Designing a minibinder against the small subunit of exodeoxyribonuclease 7

A phenylalanine sits in the middle of our site, in a long hydrophobic strip edged with acidic side chains. It belongs to our target, the exodeoxyribonuclease 7 small subunit from Erysipelotrichaceae.

Here is the target: MAAKQMKFQEAMKRLDEIVALLNNNELELEEAMSLFEEGLKLSAQCEKQLKKFETKMDQLMEVNQDDGE

And here is our starting minibinder, 90 residues long: PPISEMSPKQLVRFIRQAGLDIVLYKVLMALLNLIKIFEKKAPAMSPEEKEGYIQLFNSILDKEEAKAEPVNMPHIEENRDLLEEIRAAN

The predicted pose of the binder on its target:
Amino acid sequence: MAAKQMKFQEAMKRLDEIVALLNNNELELEEAMSLFEEGLKLSAQCEKQLKKFETKMDQLMEVNQDDGE
Amino acid sequence: PPISEMSPKQLVRFIRQAGLDIVLYKVLMALLNLIKIFEKKAPAMSPEEKEGYIQLFNSILDKEEAKAEPVNMPHIEENRDLLEEIRAAN
Repeated sequence: MAAKQMKFQEAMKRLDEIVALLNNNELELEEAMSLFEEGLKLSAQCEKQLKKFETKMDQLMEVNQDDGE
Repeated sequence: PPISEMSPKQLVRFIRQAGLDIVLYKVLMALLNLIKIFEKKAPAMSPEEKEGYIQLFNSILDKEEAKAEPVNMPHIEENRDLLEEIRAAN
């Protein structure tokens, strides 16, 4: 099964955690790079979720407009 | 316009953009923290090690650029430009 996509709030929380983890100057650079890559992937996921929200809202407004002929 | 004067479509676009701005801010904070770690470790690195990590970072950005929607491209280029400035300063 493909990995479950995080909900928007969970992804935002994980981004906060990544920022905090990266504030630890004792991290090995490879670990820090991996965390940053995870952050970039989460940001792309969040953007898709925001676009999906916008698309869904646009669809709902268009359906109501069509019903109102 | 103030939020109270927005049409429903304007409000949806405002919420989307506000969410994107927050996400960008978190990524930039993460990048700044990563750069601090790199700067701390860089003096102990050989030139080959430094170049290897810079190439790895660019590879990570290239992977996200290949997947990016057009609206994401400025954020990815901003991250790359910042790393280049720090590299030149060291």

That phenylalanine is target Phe36. The binder lays its first helix across it and along the strip, with its second helix alongside. Every structure and binding effect here is computed, and would need an experiment to confirm it. We compare each variant with the working design, the best so far, beginning with the starting sequence.

1. We begin with R16L+E64K. Binder Arg16 rests on target Leu50 and forms a salt bridge with Glu54, while binder Glu64 touches target Leu40 and Lys41. Once this variant is adopted, the binder is predicted to hold the target more loosely. Leucine keeps the packing but cannot pair charges, and the new lysine loses target Lys41. Either change in charge could be responsible, and we keep neither.

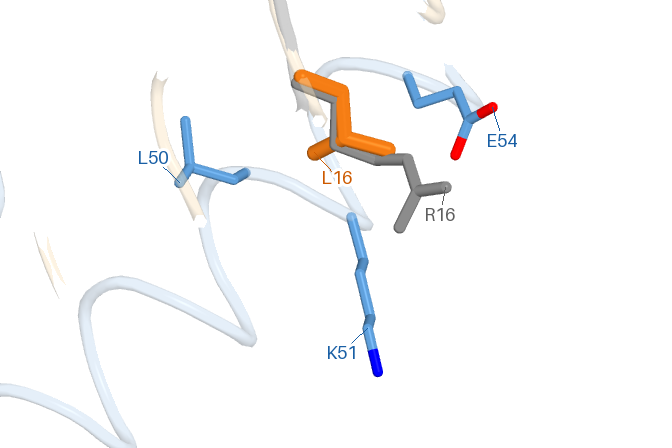
R16L beside target Leu50, Lys51 and Glu54, with the old side chain gray, the new one orange and target residues blue. The close-ups each come from a single predicted structure, whose polar contacts are dashed; a bond that most other predictions lack is treated as absent in the text.

2. In R13K+Y53F, binder Arg13 starts out paired with target Glu54 and Asp58, and binder Tyr53 touches target Leu29 and hydrogen-bonds to Glu30. Think of this pair as a predicted downgrade. The lysine only grazes target Glu54, and the phenylalanine, lacking a hydroxyl, trades Glu30 for Met33. Lost polar contacts may explain it, though we cannot separate the substitutions.

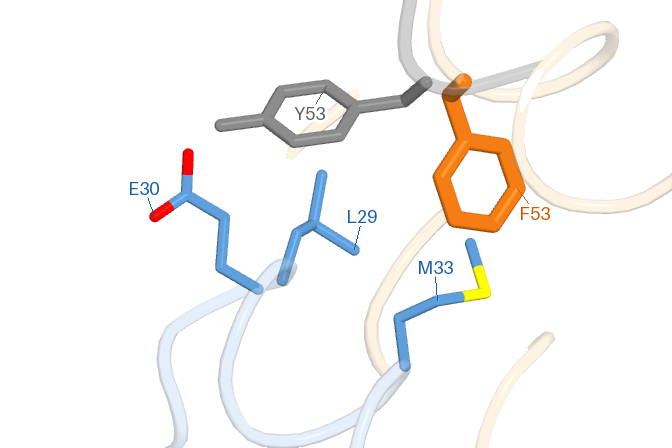
Y53F beside target Leu29, Glu30 and Met33.

3. Now take G19L+F57E+L61F. Binder Phe57 lies against target Met33 and Phe36, whereas binder Gly19 and Leu61 hardly reach the target. In the model, the combination appears to impair binding severely. The new leucine reaches target Phe8 and Leu50, but neither other newcomer makes a lasting contact. Putting a charged glutamate in hydrophobic surroundings is a plausible cost.

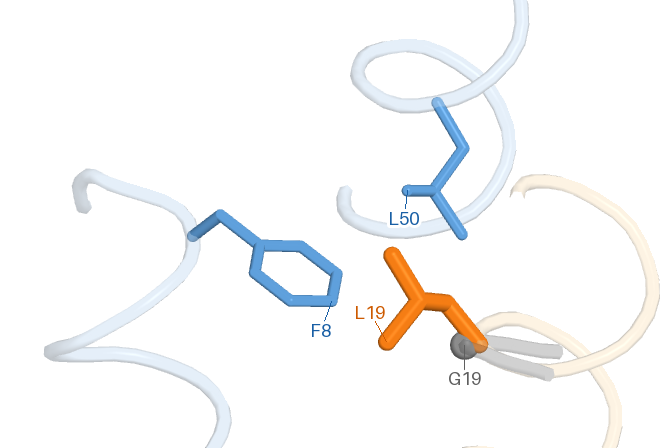
G19L beside target Phe8 and Leu50.

4. Next comes V12I+K40E+K63E. Binder Val12 sits against target Phe53, Glu54 and Met57; binder Lys40 engages target Asn25 and Glu26; binder Lys63 pairs with target Glu37. With these substitutions in place, the computed binding is looser. Isoleucine exchanges target Phe53 for Met61, the lysines' salt bridges vanish, and binder Glu63 faces a like charge. Adding acids beside an acidic surface probably contributes.

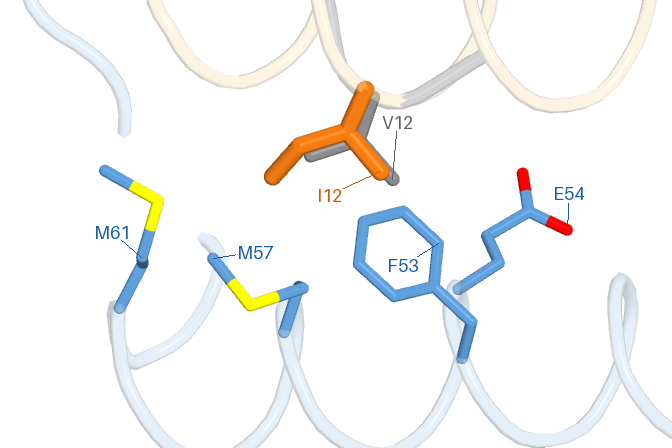
V12I among target Phe53, Glu54, Met57 and Met61.

5. Consider L56E+I60V+E69A. Binder Leu56 touches target Met33, binder Ile60 touches target Glu37, and binder Glu69, in a loop, pairs with target Lys51. Think of this set as a downgrade to modelled binding. The glutamate and valine keep their predecessors' partners, while alanine drops the salt bridge. A charge beside the target's methionine may be unwelcome, but the contacts don't settle the cause.

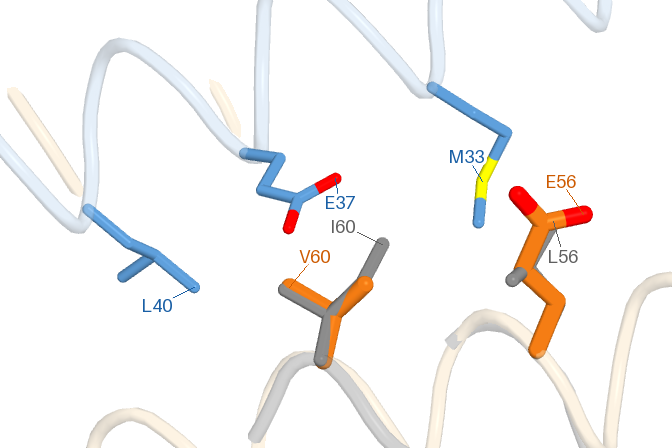
I60V and L56E near target Met33, Glu37 and Leu40.

6. K9E+V12F takes us to the start of the first helix, where binder Lys9 leans on target Met61 and binder Val12 on target Phe53, Glu54 and Met57. The pair appears to impair predicted binding greatly. The glutamate still touches target Met61, but the phenylalanine retains only Met57, and binder Ile15 loses target Phe53. The ring may be too bulky here, and the charge reversal could add to the cost.

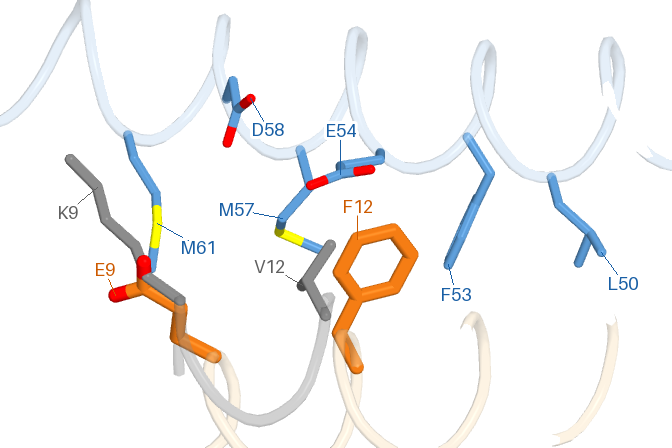
V12F and K9E near target Phe53, Glu54, Met57 and Met61.

7. V23T+A30I alters the middle of that helix. Binder Val23 nestles among target Met12, Ser43 and Cys46, and binder Ala30 faces target Phe36. Once both are substituted, we get a looser predicted hold. Threonine keeps only target Ser43; isoleucine adds Ile18, Val19 and Leu22, yet binder Val27 comes off target Phe36. A polar group in a largely nonpolar spot, or crowding by isoleucine, could outweigh the added packing.

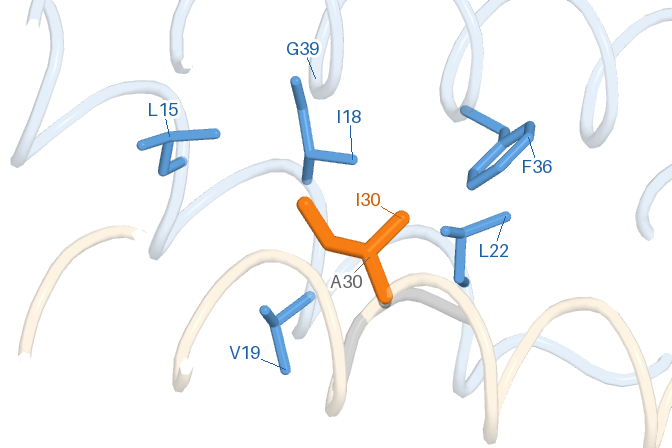
A30I among target Ile18, Val19, Leu22 and Phe36.

8. In R13D+F38L, we replace binder Arg13, the partner of target Glu54 and Asp58, and binder Phe38, which covers target Leu29. Think of this as a major downgrade to computed binding. The binder can no longer be placed reliably, so we have no new contacts to read. Repulsion between aspartate and the target's acids is a reasonable guess, as is the missing ring.

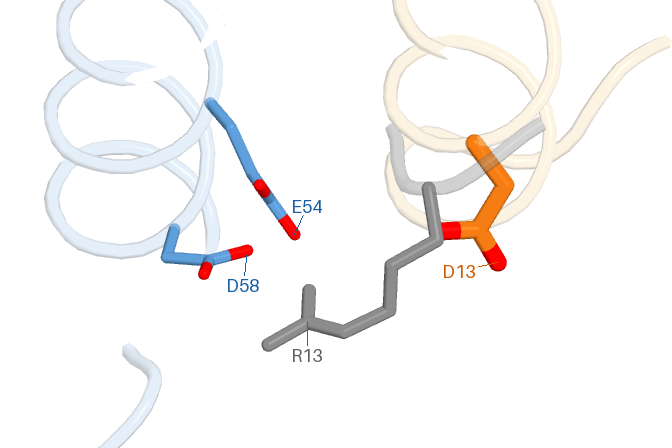
R13D beside target Glu54 and Asp58.

9. Now for V23I+K41Y. Binder Val23 touches target Met12, Ser43 and Cys46, while binder Lys41 touches target Glu28 and hydrogen-bonds to the backbone of Leu27. This variant appears to impair modelled binding. Isoleucine keeps valine's partners and adds target Glu47; tyrosine keeps the hydrogen bond but loses Glu28. Such modest changes don't clearly explain the result.

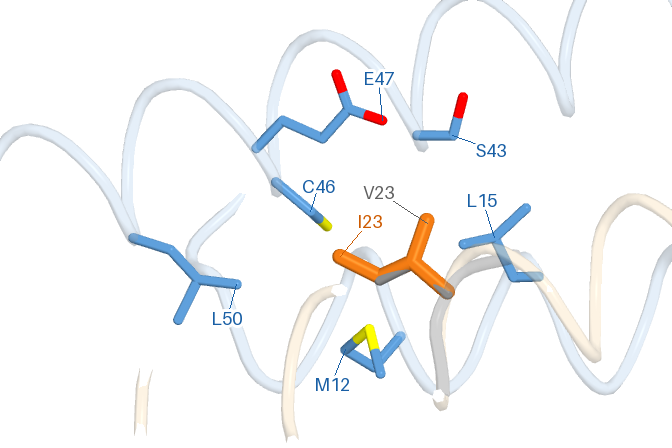
V23I among target Met12, Ser43, Cys46 and Glu47.

10. Take P8E+K40F+F57L. Binder Pro8 just brushes target Met61, binder Lys40 engages target Asn25 and Glu26, and binder Phe57 rests on target Met33 and Phe36. With this variant in place, the binder is expected to bind far more loosely. No trustworthy arrangement of the complex emerges. Both variants that replace binder Phe57 fare very poorly, so its ring may support the helices, though neither isolates it.

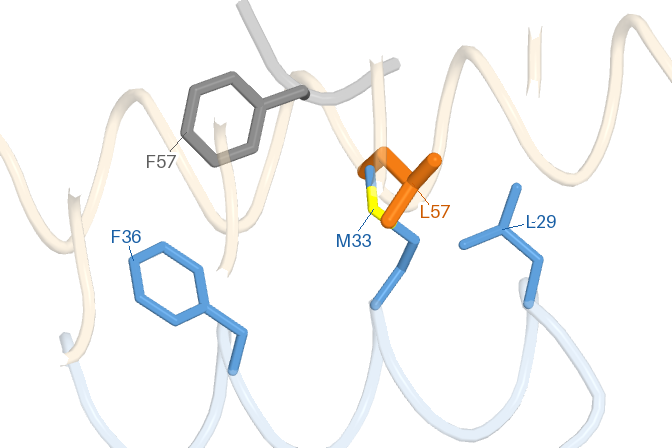
F57L laid onto the working design's pose, near target Leu29, Met33 and Phe36.

11. R16L+K63N+E69Q concerns binder Arg16, Lys63 and Glu69, which pair with target Glu54, Glu37 and Lys51, respectively. Think of it as a step down in predicted binding. Those salt bridges all disappear, although leucine still lies against target Leu50 and Glu54. As in the first variant, the result suggests that packing alone may not replace the arginine's charge.

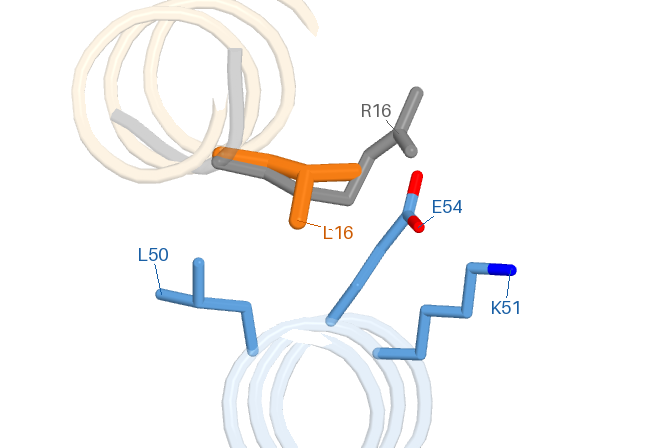
R16L beside target Leu50, Lys51 and Glu54.

12. Next is R13N+E64R. Binder Arg13 pairs with target Glu54 and Asp58, and binder Glu64 touches target Leu40 and Lys41. The substitutions appear to weaken computed binding. Asparagine scarcely reaches target Glu54, while the new arginine hydrogen-bonds to Ser43 but leaves Lys41. Lost salt bridges may matter, as may a positive charge near that target lysine. The starting sequence remains our working design.

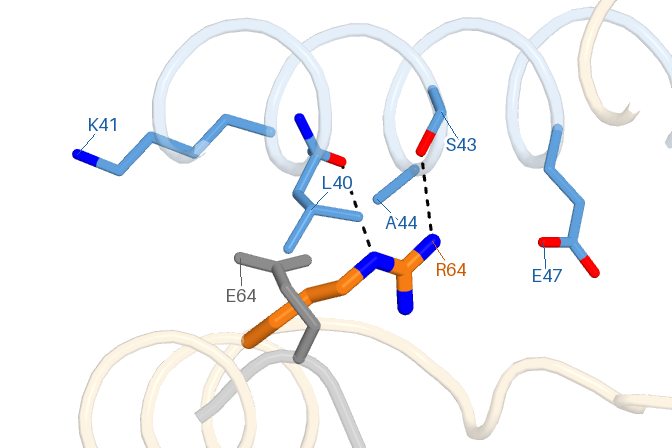
E64R near target Leu40, Lys41, Ser43 and Glu47.

13. In K26G+E64A+N72Y, binder Lys26 initially lies along target Met12 and Leu15 and pairs with Asp16. Binder Glu64 touches target Leu40 and Lys41, and binder Asn72 hydrogen-bonds to target Glu47. Once these changes are made, the binder is predicted to bind about as before. Those contacts largely vanish, but binder Val12, Val23 and Ile60 gain target Met61, Phe8 and Phe36, respectively. That packing may compensate; we leave the working design unchanged.

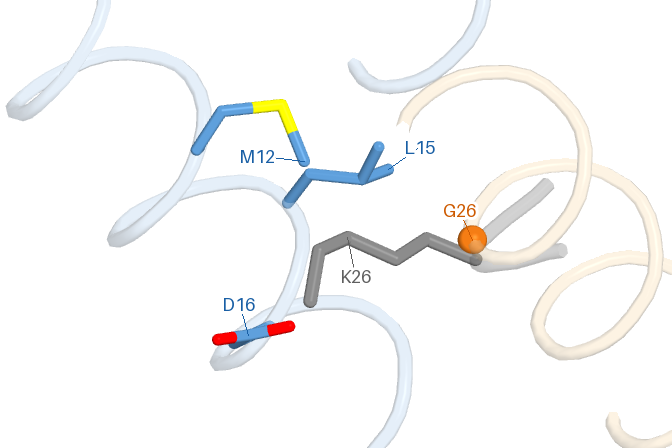
K26G beside target Met12, Leu15 and Asp16.

14. Consider K41F+L56A+E69L. Binder Lys41 contacts target Glu28 and the backbone of Leu27, binder Leu56 touches target Met33, and binder Glu69 pairs with target Lys51. Think of this set as a predicted upgrade. Phenylalanine settles against target Glu28 and Leu29, while the alanine and leucine make only glancing contact. Binder Ile60 takes over from Phe57 on target Phe36, and binder Glu65 reaches target Leu40 and Ala44. The second helix may be seated better, and all three substitutions enter the working design.

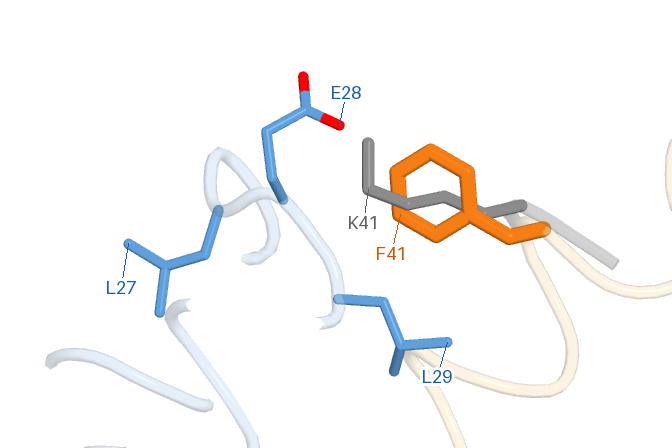
K41F beside target Leu27, Glu28 and Leu29.

15. From there we try F41K+L69S. Binder Phe41 rests on target Glu28 and Leu29, and binder Leu69 skims target Phe36 and Leu40. The pair appears to improve modelled binding. The restored lysine touches the target only lightly, and serine has no stable partner. Binder Lys67 now pairs with target Glu47, while binder Lys63 lets go of target Glu37. Perhaps a small polar residue suits the loop; the phenylalanine, at least, seems dispensable. We carry both changes forward.

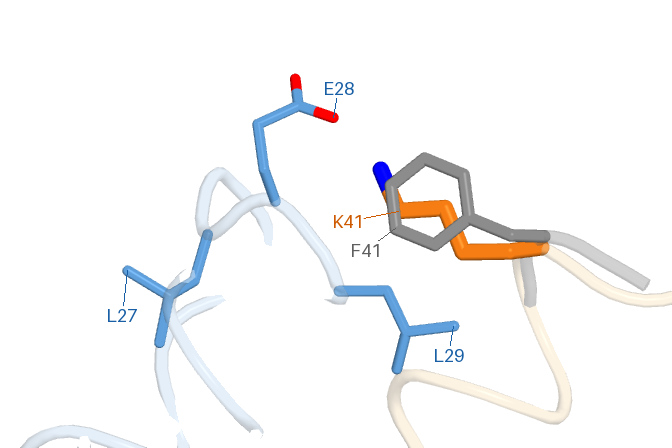
F41K beside target Leu27, Glu28 and Leu29.

16. In L20Q+V27I, binder Leu20 starts against target Glu47 and Leu50, and binder Val27 against target Phe36. With this variant in place, the expected binding is much the same. Glutamine keeps only target Leu50, while isoleucine adds Gly39, Leu40 and Ser43. The gain and loss may cancel, and the working design stays as it is.

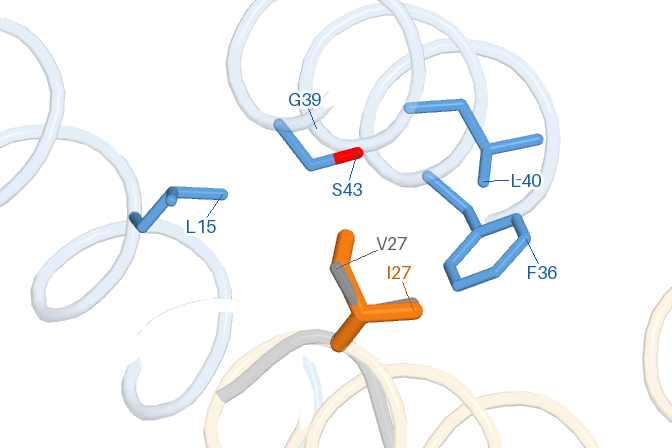
V27I among target Phe36, Gly39, Leu40 and Ser43.

17. Now take L20K+Q55K. Binder Leu20 touches target Glu47 and Leu50, whereas binder Gln55 has no regular partner on the target. Think of these as neutral for predicted binding. Binder Lys20 merely grazes target Leu50, Lys55 stays out of contact, and binder Arg16 comes close to the like-charged target Lys51. The leucine's packing seems replaceable, but we keep neither change.

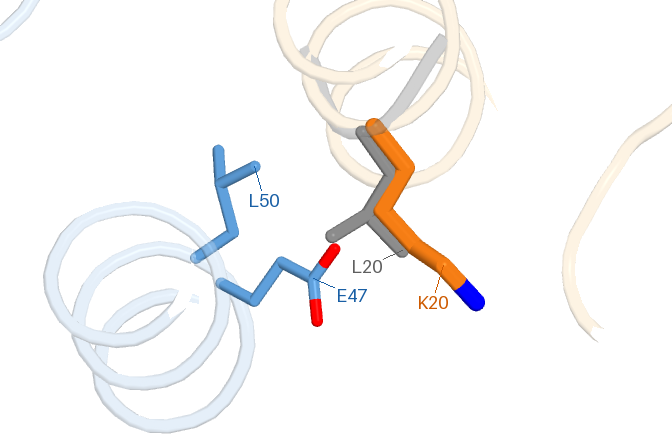
L20K beside target Glu47 and Leu50.

18. Next comes I37V+K40R+E64S. Binder Ile37 sits among target Leu22, Leu27, Leu29 and Ala32, binder Lys40 hydrogen-bonds to target Asn25, and binder Glu64 brushes target Leu40. The set appears to leave computed binding essentially unchanged. Valine retains target Leu29 and Ala32, arginine bonds to the backbone of Asn25, and serine makes no lasting contact. The conservative swaps probably preserve enough, though we don't carry this variant forward.

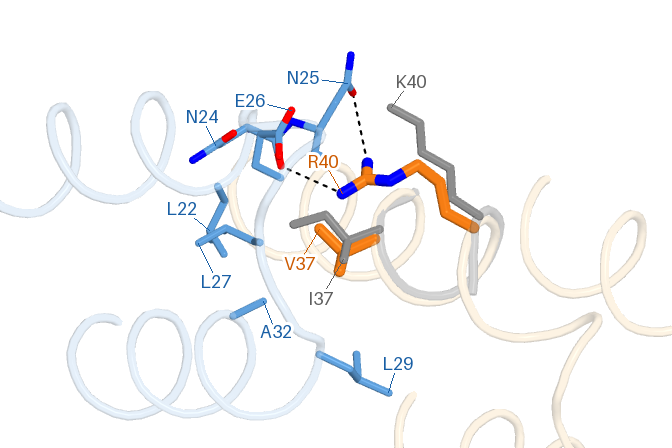
I37V and K40R near target Leu22, Asn25, Leu27, Leu29 and Ala32.

19. In R13K+E64L, binder Arg13 begins paired with target Glu54 and Asp58, and binder Glu64 just reaches target Leu40. Once both are replaced, the binder is predicted to bind about as before. Lysine loses the salt bridges, and leucine finds no partner. Those bridges therefore seem optional in this setting, which hints, without proving it, that Y53F contributed to the second variant's decline. We retain the working design.

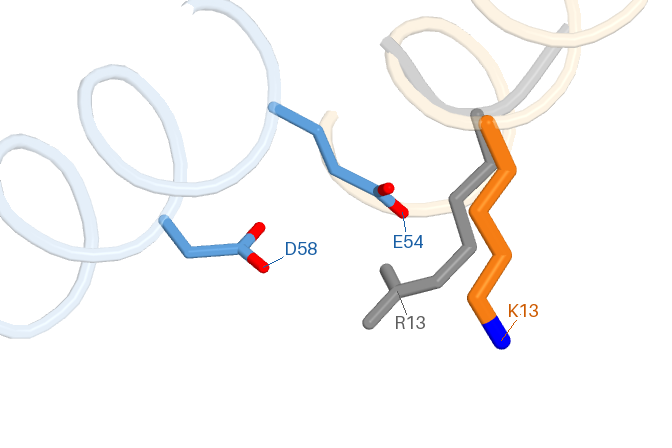
R13K beside target Glu54 and Asp58.

The best design overall comes from variant 15: PPISEMSPKQLVRFIRQAGLDIVLYKVLMALLNLIKIFEKKAPAMSPEEKEGYIQAFNSILDKEEAKASPVNMPHIEENRDLLEEIRAAN

Because binder Lys41 is restored, it differs from the start only by L56A+E69S. Its predicted binding is far better, and its interface is modelled with confidence. Neither new side chain holds the target firmly, so the benefit is probably indirect.

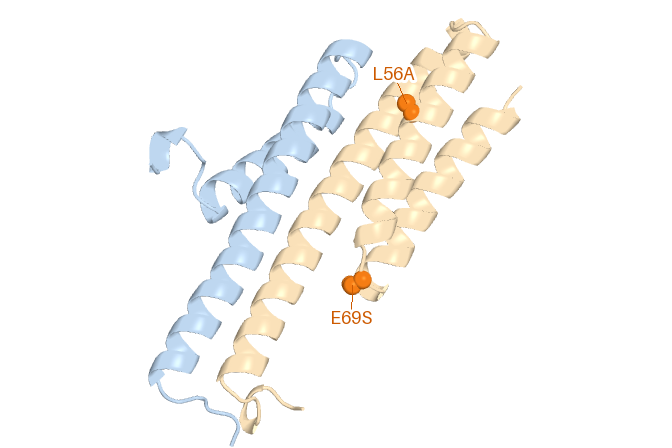
The final complex, with the target pale blue, the binder pale orange and side chains that differ from the start as orange spheres.

So what does this target want? The predictions favor a long hydrophobic helical face. Binder Val27, Ala30, Leu31 and Leu34, joined by Ile60, surround target Phe36. Binder Val23 fits among target Phe8, Met12 and Cys46, binder Val12 meets target Met57 and Met61, and binder Ile37 and Phe38 cover target Leu29. Along the edges, they favor positive side chains, with binder Arg16 facing target Glu54, binder Lys67 facing target Glu47, and lysine or arginine at binder positions 13 and 40. They also favor keeping binder Tyr53 and Phe57, with alanine at 56 and serine at 69.

The same predictions argue against acids at binder positions 13, 40, 56, 57 and 63, leucine at 16, positive charge at 64, and extra bulk at 12, 23 or 30. Every substitution comes with others, so each of these preferences remains an inference.